# Editing a minibinder against a ribonuclease P protein

The target is the ribonuclease P protein component from Bacteroidota.

Target sequence: MRTTFKAYERLKREQHIDTLFRTGKAFSFSPVRFLYIVVPRADAADAPVMAGFSVPKKKFRKSVHRHRITRLLREAWRLHKHRIYTTLPPDKQIHLFIIYNSTEMPDYKTIEDAVVKGIDFLGMRDKE

Starting binder sequence: DDEDKMFDIMFDLLEKLQEELEEAAKNGDEKGEKEIEEKLKKLQKFFYEFMKEYMDFDDFEFA

In silico complex, binder last:
Amino acid sequence: MRTTFKAYERLKREQHIDTLFRTGKAFSFSPVRFLYIVVPRADAADAPVMAGFSVPKKKFRKSVHRHRITRLLREAWRLHKHRIYTTLPPDKQIHLFIIYNSTEMPDYKTIEDAVVKGIDFLGMRDKE
Amino acid sequence: DDEDKMFDIMFDLLEKLQEELEEAAKNGDEKGEKEIEEKLKKLQKFFYEFMKEYMDFDDFEFA
């Protein structure tokens, strides 16, 4: 059963996506590409990083494959996100878009290595 | 496929221009910095329009 989004939450989500693609900073650790912005953290209770995941439909037409890749990305993020949480200044928040960019079905190790590299890269750039 | 190649080319160019912008700013090259910012602005506008067709934003999920 899919989660129902309220109109206000959908509009706010679309606004964040628009800003990310128009002004976001880009980097990559094959086969994963990352797009991010650093914004002020409006509420201390907000998560330090808001991460989104995507697998282009053009690379994987079958939704079962895209969902499997999304689960691998989300799991790698879940297991390793603490690394950036401890280095990000408390007044900052990152909006992060994680894109799987290959036509080959990945194994978890490949995804995990790329995601960890991306997290560590963000930690270094945020301190500077 | 041609769209996949376009995405890769644009993404790689975004990364390259952002690196060049950082280098120009570090070197105090104000003219170069402004020129690169102009190129970035144009590329990001095109990239945004391309991504609206290349990806389905409704599949995007924040965690």

Every structure and outcome here is a computed prediction, with no experiment to confirm it.

## 1. Positions 51 and 54

Problem: Briefly, what does p.Met51His + p.Tyr54Ser do to predicted binding?

Solution: It impairs it. In the binder's second helix, Met51 rests on target Phe21 and Tyr54 on target Pro56. His51 finds no steady partner, and Ser54 instead makes a backbone hydrogen bond with target Lys57. Lost nonpolar packing is a likely cost, and the starting design remains the parent.

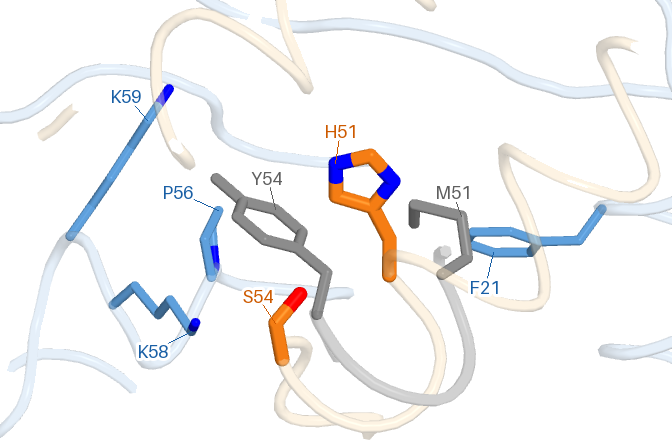
The p.Met51His + p.Tyr54Ser edits near Phe21, Pro56, Lys58 and Lys59, with old side chains gray, new ones orange and target residues blue. In every panel, a dashed line is a polar contact in that particular model; some don't hold up in repeat predictions, and the text doesn't count them.

## 2. Positions 18 and 56

Problem: Would p.Gln18Arg + p.Asp56Glu strengthen the binder's grip?

Solution: No, the predicted grip weakens. On the first helix, Arg18 hydrogen-bonds to the target backbone at Thr23 and Gly24, giving up Gln18's bond to Ala26. In the loop, Glu56 moves its salt bridge from target Lys57 to Arg66. The binder also shifts, and either edit could be responsible.

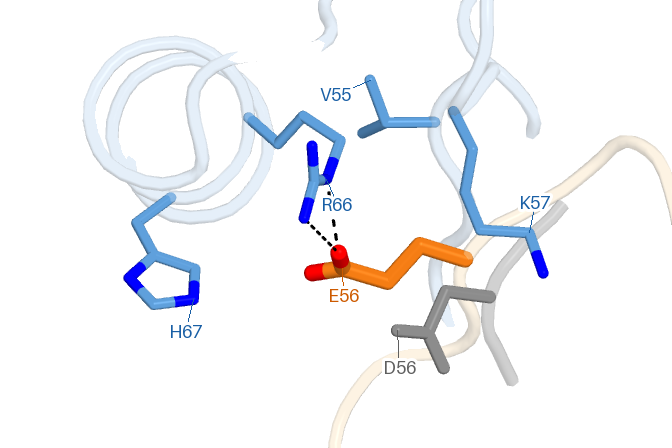
The p.Asp56Glu edit near target Val55, Lys57 and Arg66, with the old binder laid onto the new pose.

## 3. Positions 15 and 54

Problem: What's the binding verdict on p.Glu15Arg + p.Tyr54Phe?

Solution: Unfavorable, with weaker predicted binding. Binder Glu15 hydrogen-bonds to target Ser28 and pairs with Arg33, whereas Arg15 only touches Ala26. Phe54 leaves target Pro56 for a backbone bond with Lys57 as the binder moves. Reversing a charge near target Arg33 plausibly hurts, though that edit is not isolated.

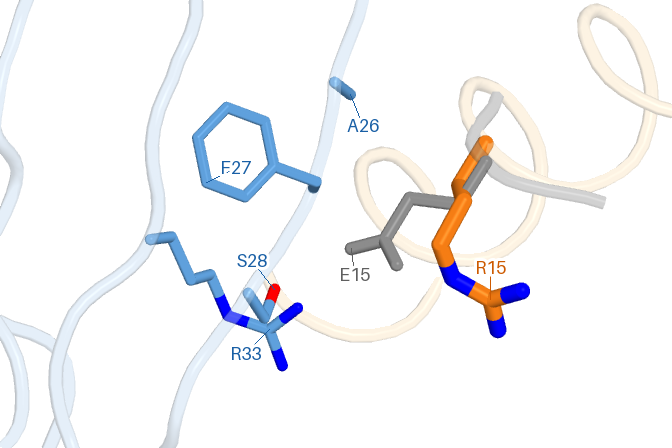
The p.Glu15Arg edit beside target Ala26, Phe27, Ser28 and Arg33.

## 4. Position 7

Problem: In short, how does p.Phe7Gln affect predicted binding?

Solution: It impairs it. Phe7, on the first helix, lies against target Arg33 and Asn101, while Gln7 only grazes Pro56 and Asn101. A flexible amide probably cannot replace the ring's broad packing surface.

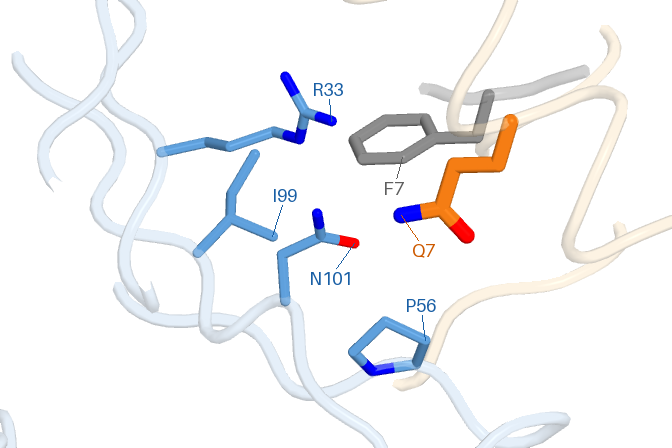
The p.Phe7Gln edit among target Arg33, Pro56, Ile99 and Asn101.

## 5. Position 47

Problem: Would p.Phe47Tyr tighten the hold on the target?

Solution: No, it is predicted to loosen it. Phe47, on the second helix, nestles against target Phe21 and Leu35. Tyr47 hardly reaches either, and the binder repositions. This greasy patch seems to have no use for an added hydroxyl.

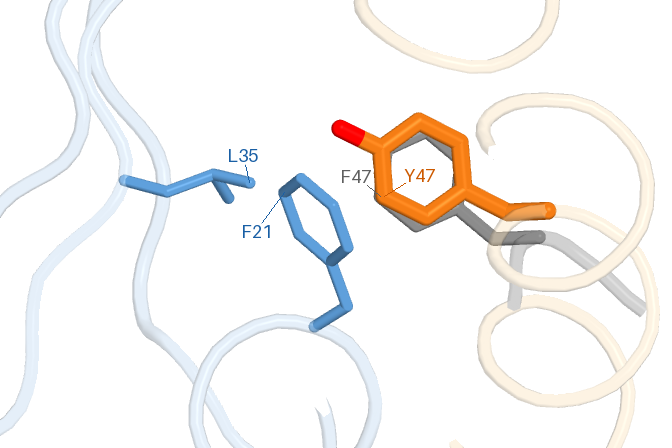
The p.Phe47Tyr edit beside target Phe21 and Leu35.

## 6. Position 4

Problem: What's the verdict on p.Asp4Asn?

Solution: Favorable, with stronger predicted binding. Asp4, early in the first helix, leans on target Lys59 without forming a salt bridge. Asn4 keeps that contact, packs against Lys58 and hydrogen-bonds to its backbone. The likely reason is that an amide can donate a hydrogen bond, which a carboxylate cannot. This design becomes the parent.

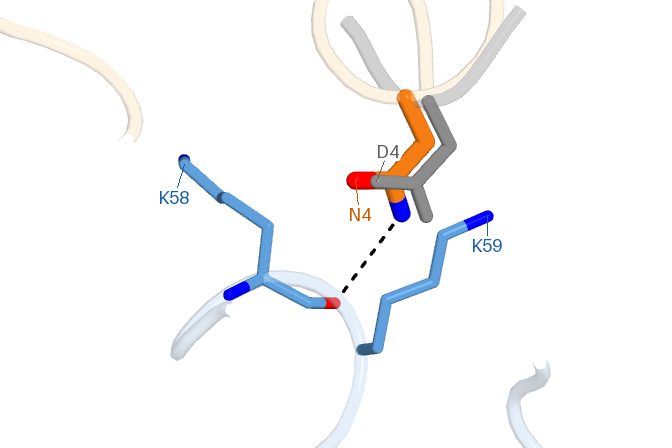
The p.Asp4Asn edit beside target Lys58 and Lys59.

## 7. Positions 14 and 63

Problem: Briefly, what does p.Leu14Gly + p.Ala63Asn mean for predicted binding?

Solution: It impairs it severely. In the parent, Leu14 brushes target Ala26, and the terminal Ala63 pairs with the target backbone at Ala51 and rests on Phe53. The new design cannot be placed with confidence, so its contacts are unknown. Glycine may destabilize the first helix, or asparagine may fit the terminal strand poorly.

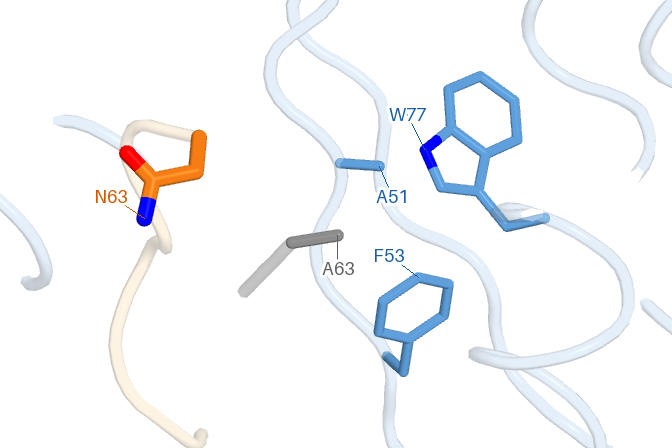
The p.Ala63Asn edit near target Ala51, Phe53 and Trp77, with the variant laid onto the parent's pose.

## 8. Positions 48 and 62

Problem: Would p.Tyr48Arg + p.Phe62Leu strengthen the grip?

Solution: Yes, predicted binding strengthens. On the second helix, Arg48 keeps tyrosine's packing against target Asp18, Phe21 and Arg22 and adds a salt bridge to Asp18, despite Arg22's nearby positive charge. On the strand, Phe62 lies against target Arg13, His16 and Gly52, whereas Leu62 merely skims Ala51 and Gly52. The salt bridge is a plausible source of the gain, but the edits are not separated. Both carry forward into the new parent.

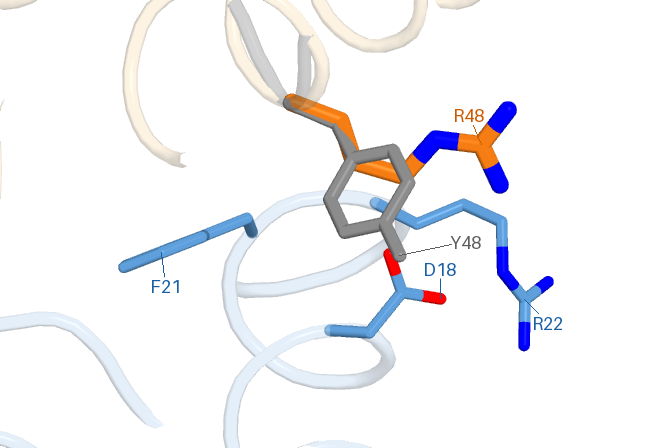
The p.Tyr48Arg edit beside target Asp18, Phe21 and Arg22.

## 9. Position 60

Problem: What's the binding verdict on p.Phe60His?

Solution: Unfavorable, as predicted binding falls. The loop's Phe60 sits among target Arg13, Ile17, Gly52 and Phe97. His60 holds no lasting contact, and binder Glu61 loses its backbone pairing with target Phe53. The nonpolar ring appears to anchor the adjoining strand.

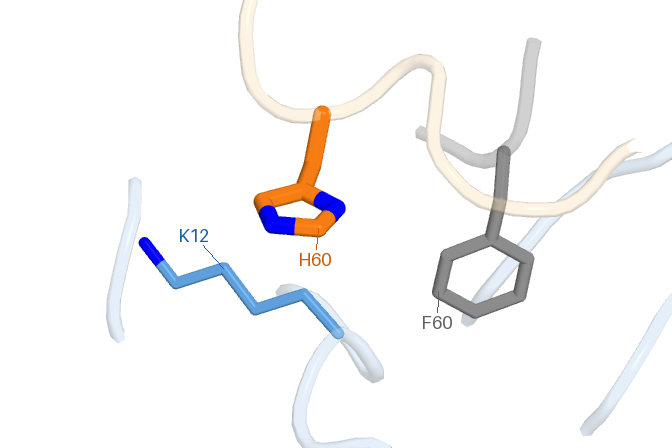
The p.Phe60His edit near target Lys12, with the old binder laid onto the new pose.

## 10. Position 8

Problem: What does p.Asp8Asn do to predicted binding?

Solution: Impairs it. In the parent's first helix, Asp8 forms salt bridges with target Arg33 and Lys59 and a hydrogen bond to Asn101. Asn8 manages only hydrogen bonds to Arg33 and Asn101, and the binder shifts. Unlike at position 4, the charge here has partners, which probably explains why the same swap fares differently.

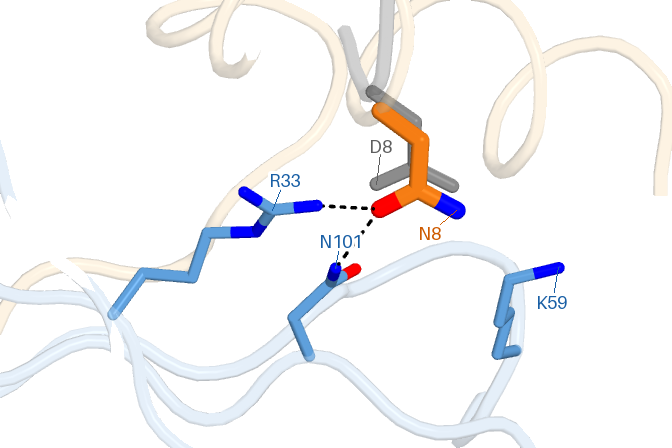
The p.Asp8Asn edit among target Arg33, Lys59 and Asn101.

## 11. Positions 20 and 60

Problem: Would p.Glu20Gln + p.Phe60His firm up the grip?

Solution: No, it weakens the modelled grip. Binder position 20, in the first helix, has no steady target partner with either residue. His60 again gives up phenylalanine's packing, and the strand's bond to target Phe53 goes too. Design 9 suggests that histidine suffices to explain the loss.

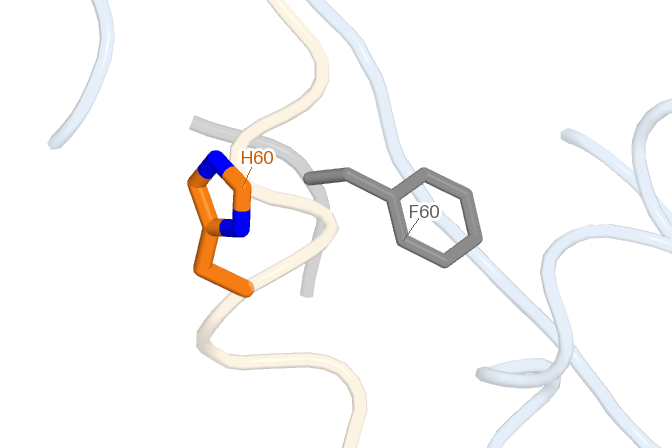
The p.Phe60His edit with the old binder laid onto the new pose and no target residue near enough to draw.

## 12. Positions 55 and 61

Problem: What's the verdict on p.Met55Phe + p.Glu61Asn?

Solution: Strongly unfavorable, with much weaker predicted binding. The loop's Met55 touches target Pro56 and Ile99, and Phe55 adds Ser54 and Val55. Asn61 loses Glu61's backbone pairing with target Phe53, its packing on Thr70 and its salt bridge to Arg74. The binder moves as well, and this design alone cannot apportion the loss.

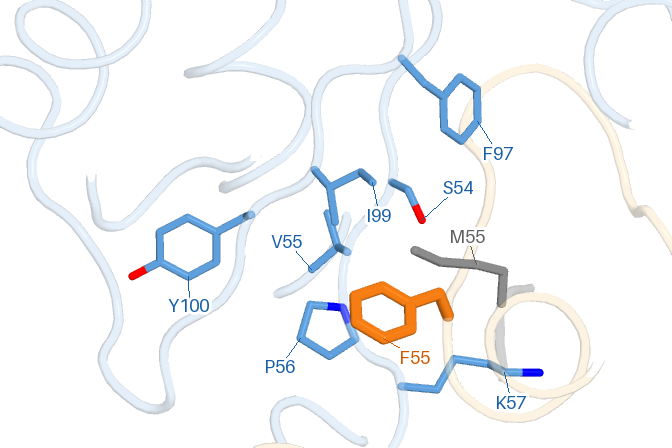
The p.Met55Phe edit among target Ser54, Val55, Pro56 and Ile99.

## 13. Positions 14 and 60

Problem: Briefly, how does predicted binding respond to p.Leu14Tyr + p.Phe60Met?

Solution: It suffers. Tyr14 extends leucine's contact with target Ala26 to Leu35 and Gly24, hydrogen-bonding to the Gly24 backbone, but binder Gln18 loses its own bond there. Met60 retains target Ile17, Gly52 and Phe97 while losing Arg13. Tyrosine may displace a useful bond, or methionine may fill its site less well.

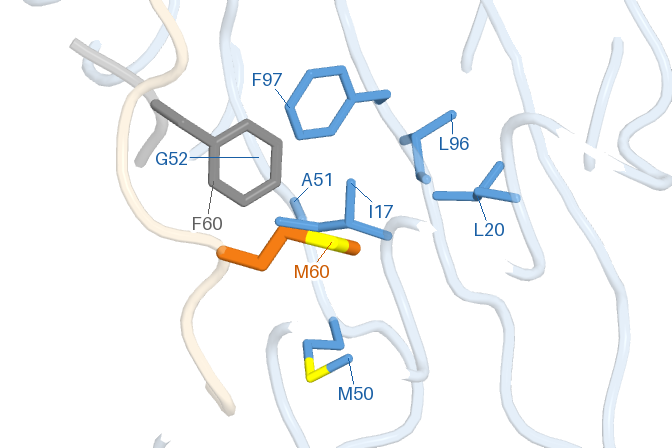
The p.Phe60Met edit near target Ile17, Gly52 and Phe97, with the old binder laid onto the new pose.

## 14. Position 25

Problem: Would p.Ala25Lys strengthen the hold?

Solution: No, predicted binding stays roughly where it was. Neither alanine nor lysine at this first-helix position engages the target steadily, which probably explains the indifference. The edit is not kept.

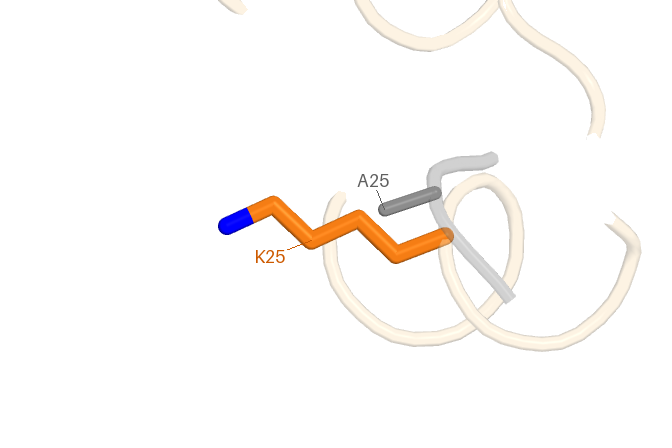
The p.Ala25Lys edit, with no target residue near enough to draw.

## 15. Positions 8 and 61

Problem: What's the binding verdict on p.Asp8Asn + p.Glu61Asn?

Solution: Unfavorable, with weaker computed binding. Asn8 forfeits the salt bridges to target Arg33 and Lys59, Asn61 lets go of target Phe53, Thr70 and Arg74, and the binder settles differently. Since p.Asp8Asn is unfavorable alone, the separate cost at position 61 remains uncertain.

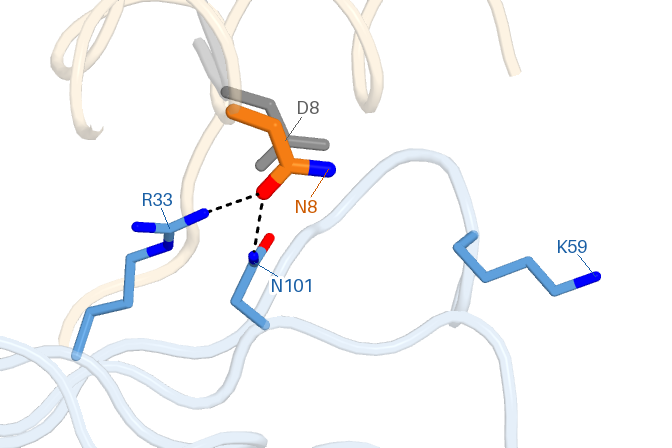
The p.Asp8Asn edit beside target Arg33, Lys59 and Asn101.

## 16. Position 18

Problem: In short, what does p.Gln18Ile do to predicted binding?

Solution: It impairs it greatly. Binder Gln18 hydrogen-bonds to the target backbone at Gly24 and Ala26. Ile18 packs against Lys25 and Ala26 but has no polar group to offer. Those backbone bonds appear to matter more than nonpolar contact, consistent with design 2, where arginine loses the bond to Ala26.

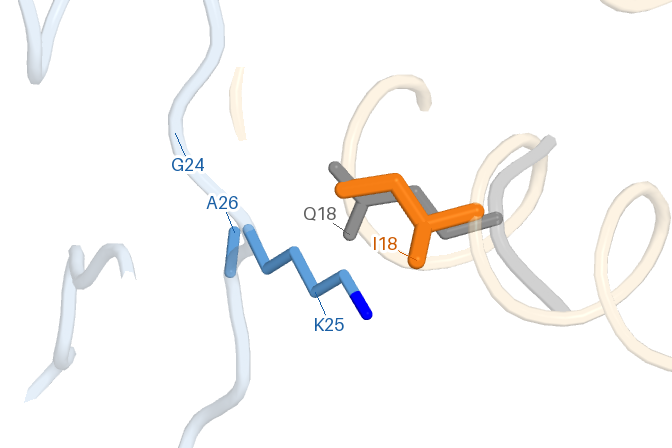
The p.Gln18Ile edit beside target Gly24, Lys25 and Ala26.

## 17. Position 55

Problem: Would p.Met55Phe alone improve the grip?

Solution: No, the predicted grip is far weaker. Phe55 keeps methionine's contacts with target Pro56 and Ile99 and adds Phe21, Ser54 and Phe97, while binder Asp56 loses its salt bridge to target Lys57. The contacts do not explain so large a drop, though a rigid ring may strain the loop. This edit could account for design 12 by itself.

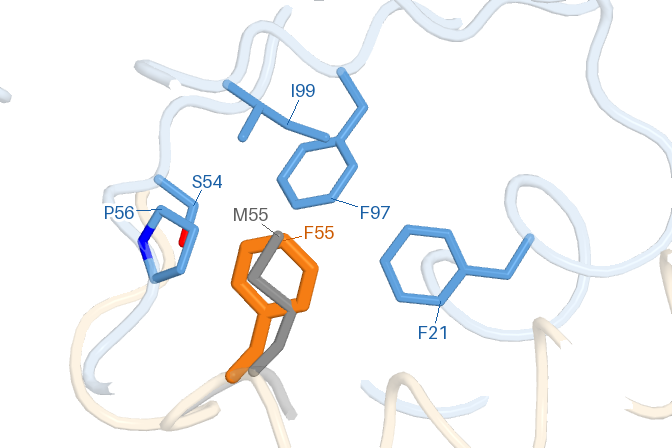
The p.Met55Phe edit among target Phe21, Ser54, Pro56, Phe97 and Ile99.

## 18. Positions 4 and 18

Problem: What's the verdict on p.Asn4Trp + p.Gln18Phe?

Solution: Strongly unfavorable, with much weaker binding expected. Trp4 lies against target Pro56, Lys59 and Asn101 but lacks Asn4's bond to the Lys58 backbone. Phe18 covers target Gly24 and Lys25 without glutamine's hydrogen bonds. Both edits trade hydrogen bonding for bulk, and design 16 suggests that position 18 could be enough.

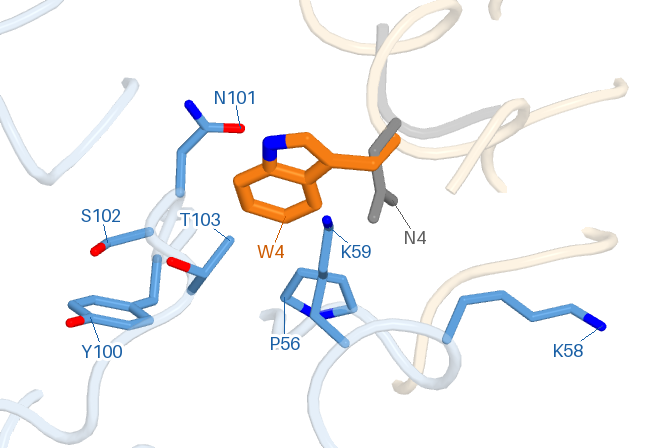
The p.Asn4Trp edit near target Pro56, Lys58, Lys59 and Asn101.

## 19. Positions 15 and 60

Problem: Briefly, what does p.Glu15Asp + p.Phe60Tyr do to predicted binding?

Solution: It impairs it sharply. Asp15 keeps the charge but seems too short, touching target Ala26 while losing Phe27, Ser28 and Arg33. Tyr60 retains target Ile17 and Phe97 but loses Arg13 and Gly52, and the strand's pairing with target Phe53 disappears. Either conservative edit could be costly.

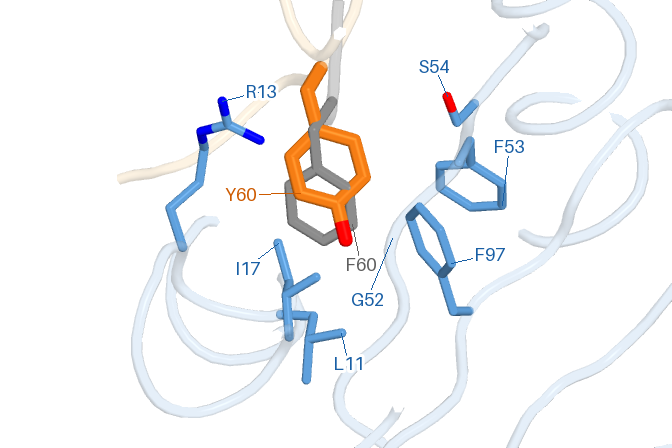
The p.Phe60Tyr edit near target Arg13, Ile17, Gly52 and Phe97.

## What the predictions favor

The best design is design 8, which carries p.Asp4Asn + p.Tyr48Arg + p.Phe62Leu. It is predicted to bind better than the start, with a confidently modelled interface.

Final binder sequence: DDENKMFDIMFDLLEKLQEELEEAAKNGDEKGEKEIEEKLKKLQKFFREFMKEYMDFDDFELA

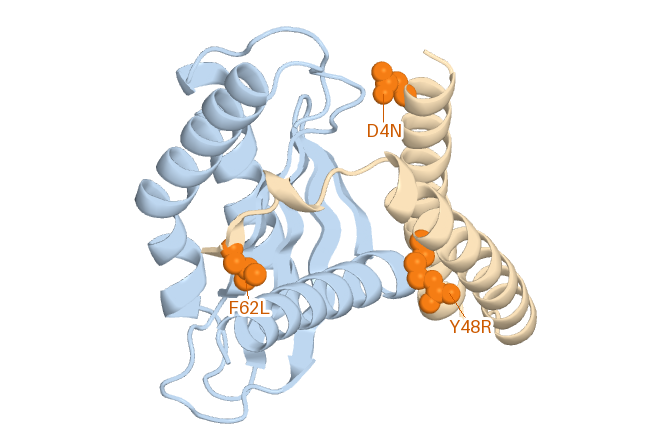
The final complex, with the target pale blue, the binder pale orange and side chains that differ from the start as orange spheres.

Along the binder's first helix, the predictions favor amides at positions 4 and 18 for bonding to the target backbone, an aromatic ring at 7, and an acid at 8 facing target Arg33 and Lys59. Glutamate's reach also seems useful at 15, though it is only changed alongside other edits.

On the second helix and loop, they favor phenylalanine at 47 against target Phe21 and Leu35, flexible methionine at 55, and phenylalanine at 60 against target Ile17 and Phe97. Less directly, they support nonpolar packing at 51 and 54, arginine at 48 opposite target Asp18, and a terminal strand that pairs with the target backbone while Glu61 reaches target Arg74.

They argue against neutralizing paired charges, putting polar groups into nonpolar patches, and replacing hydrogen bonds or a flexible side chain with bulk, even when that bulk touches more of the target.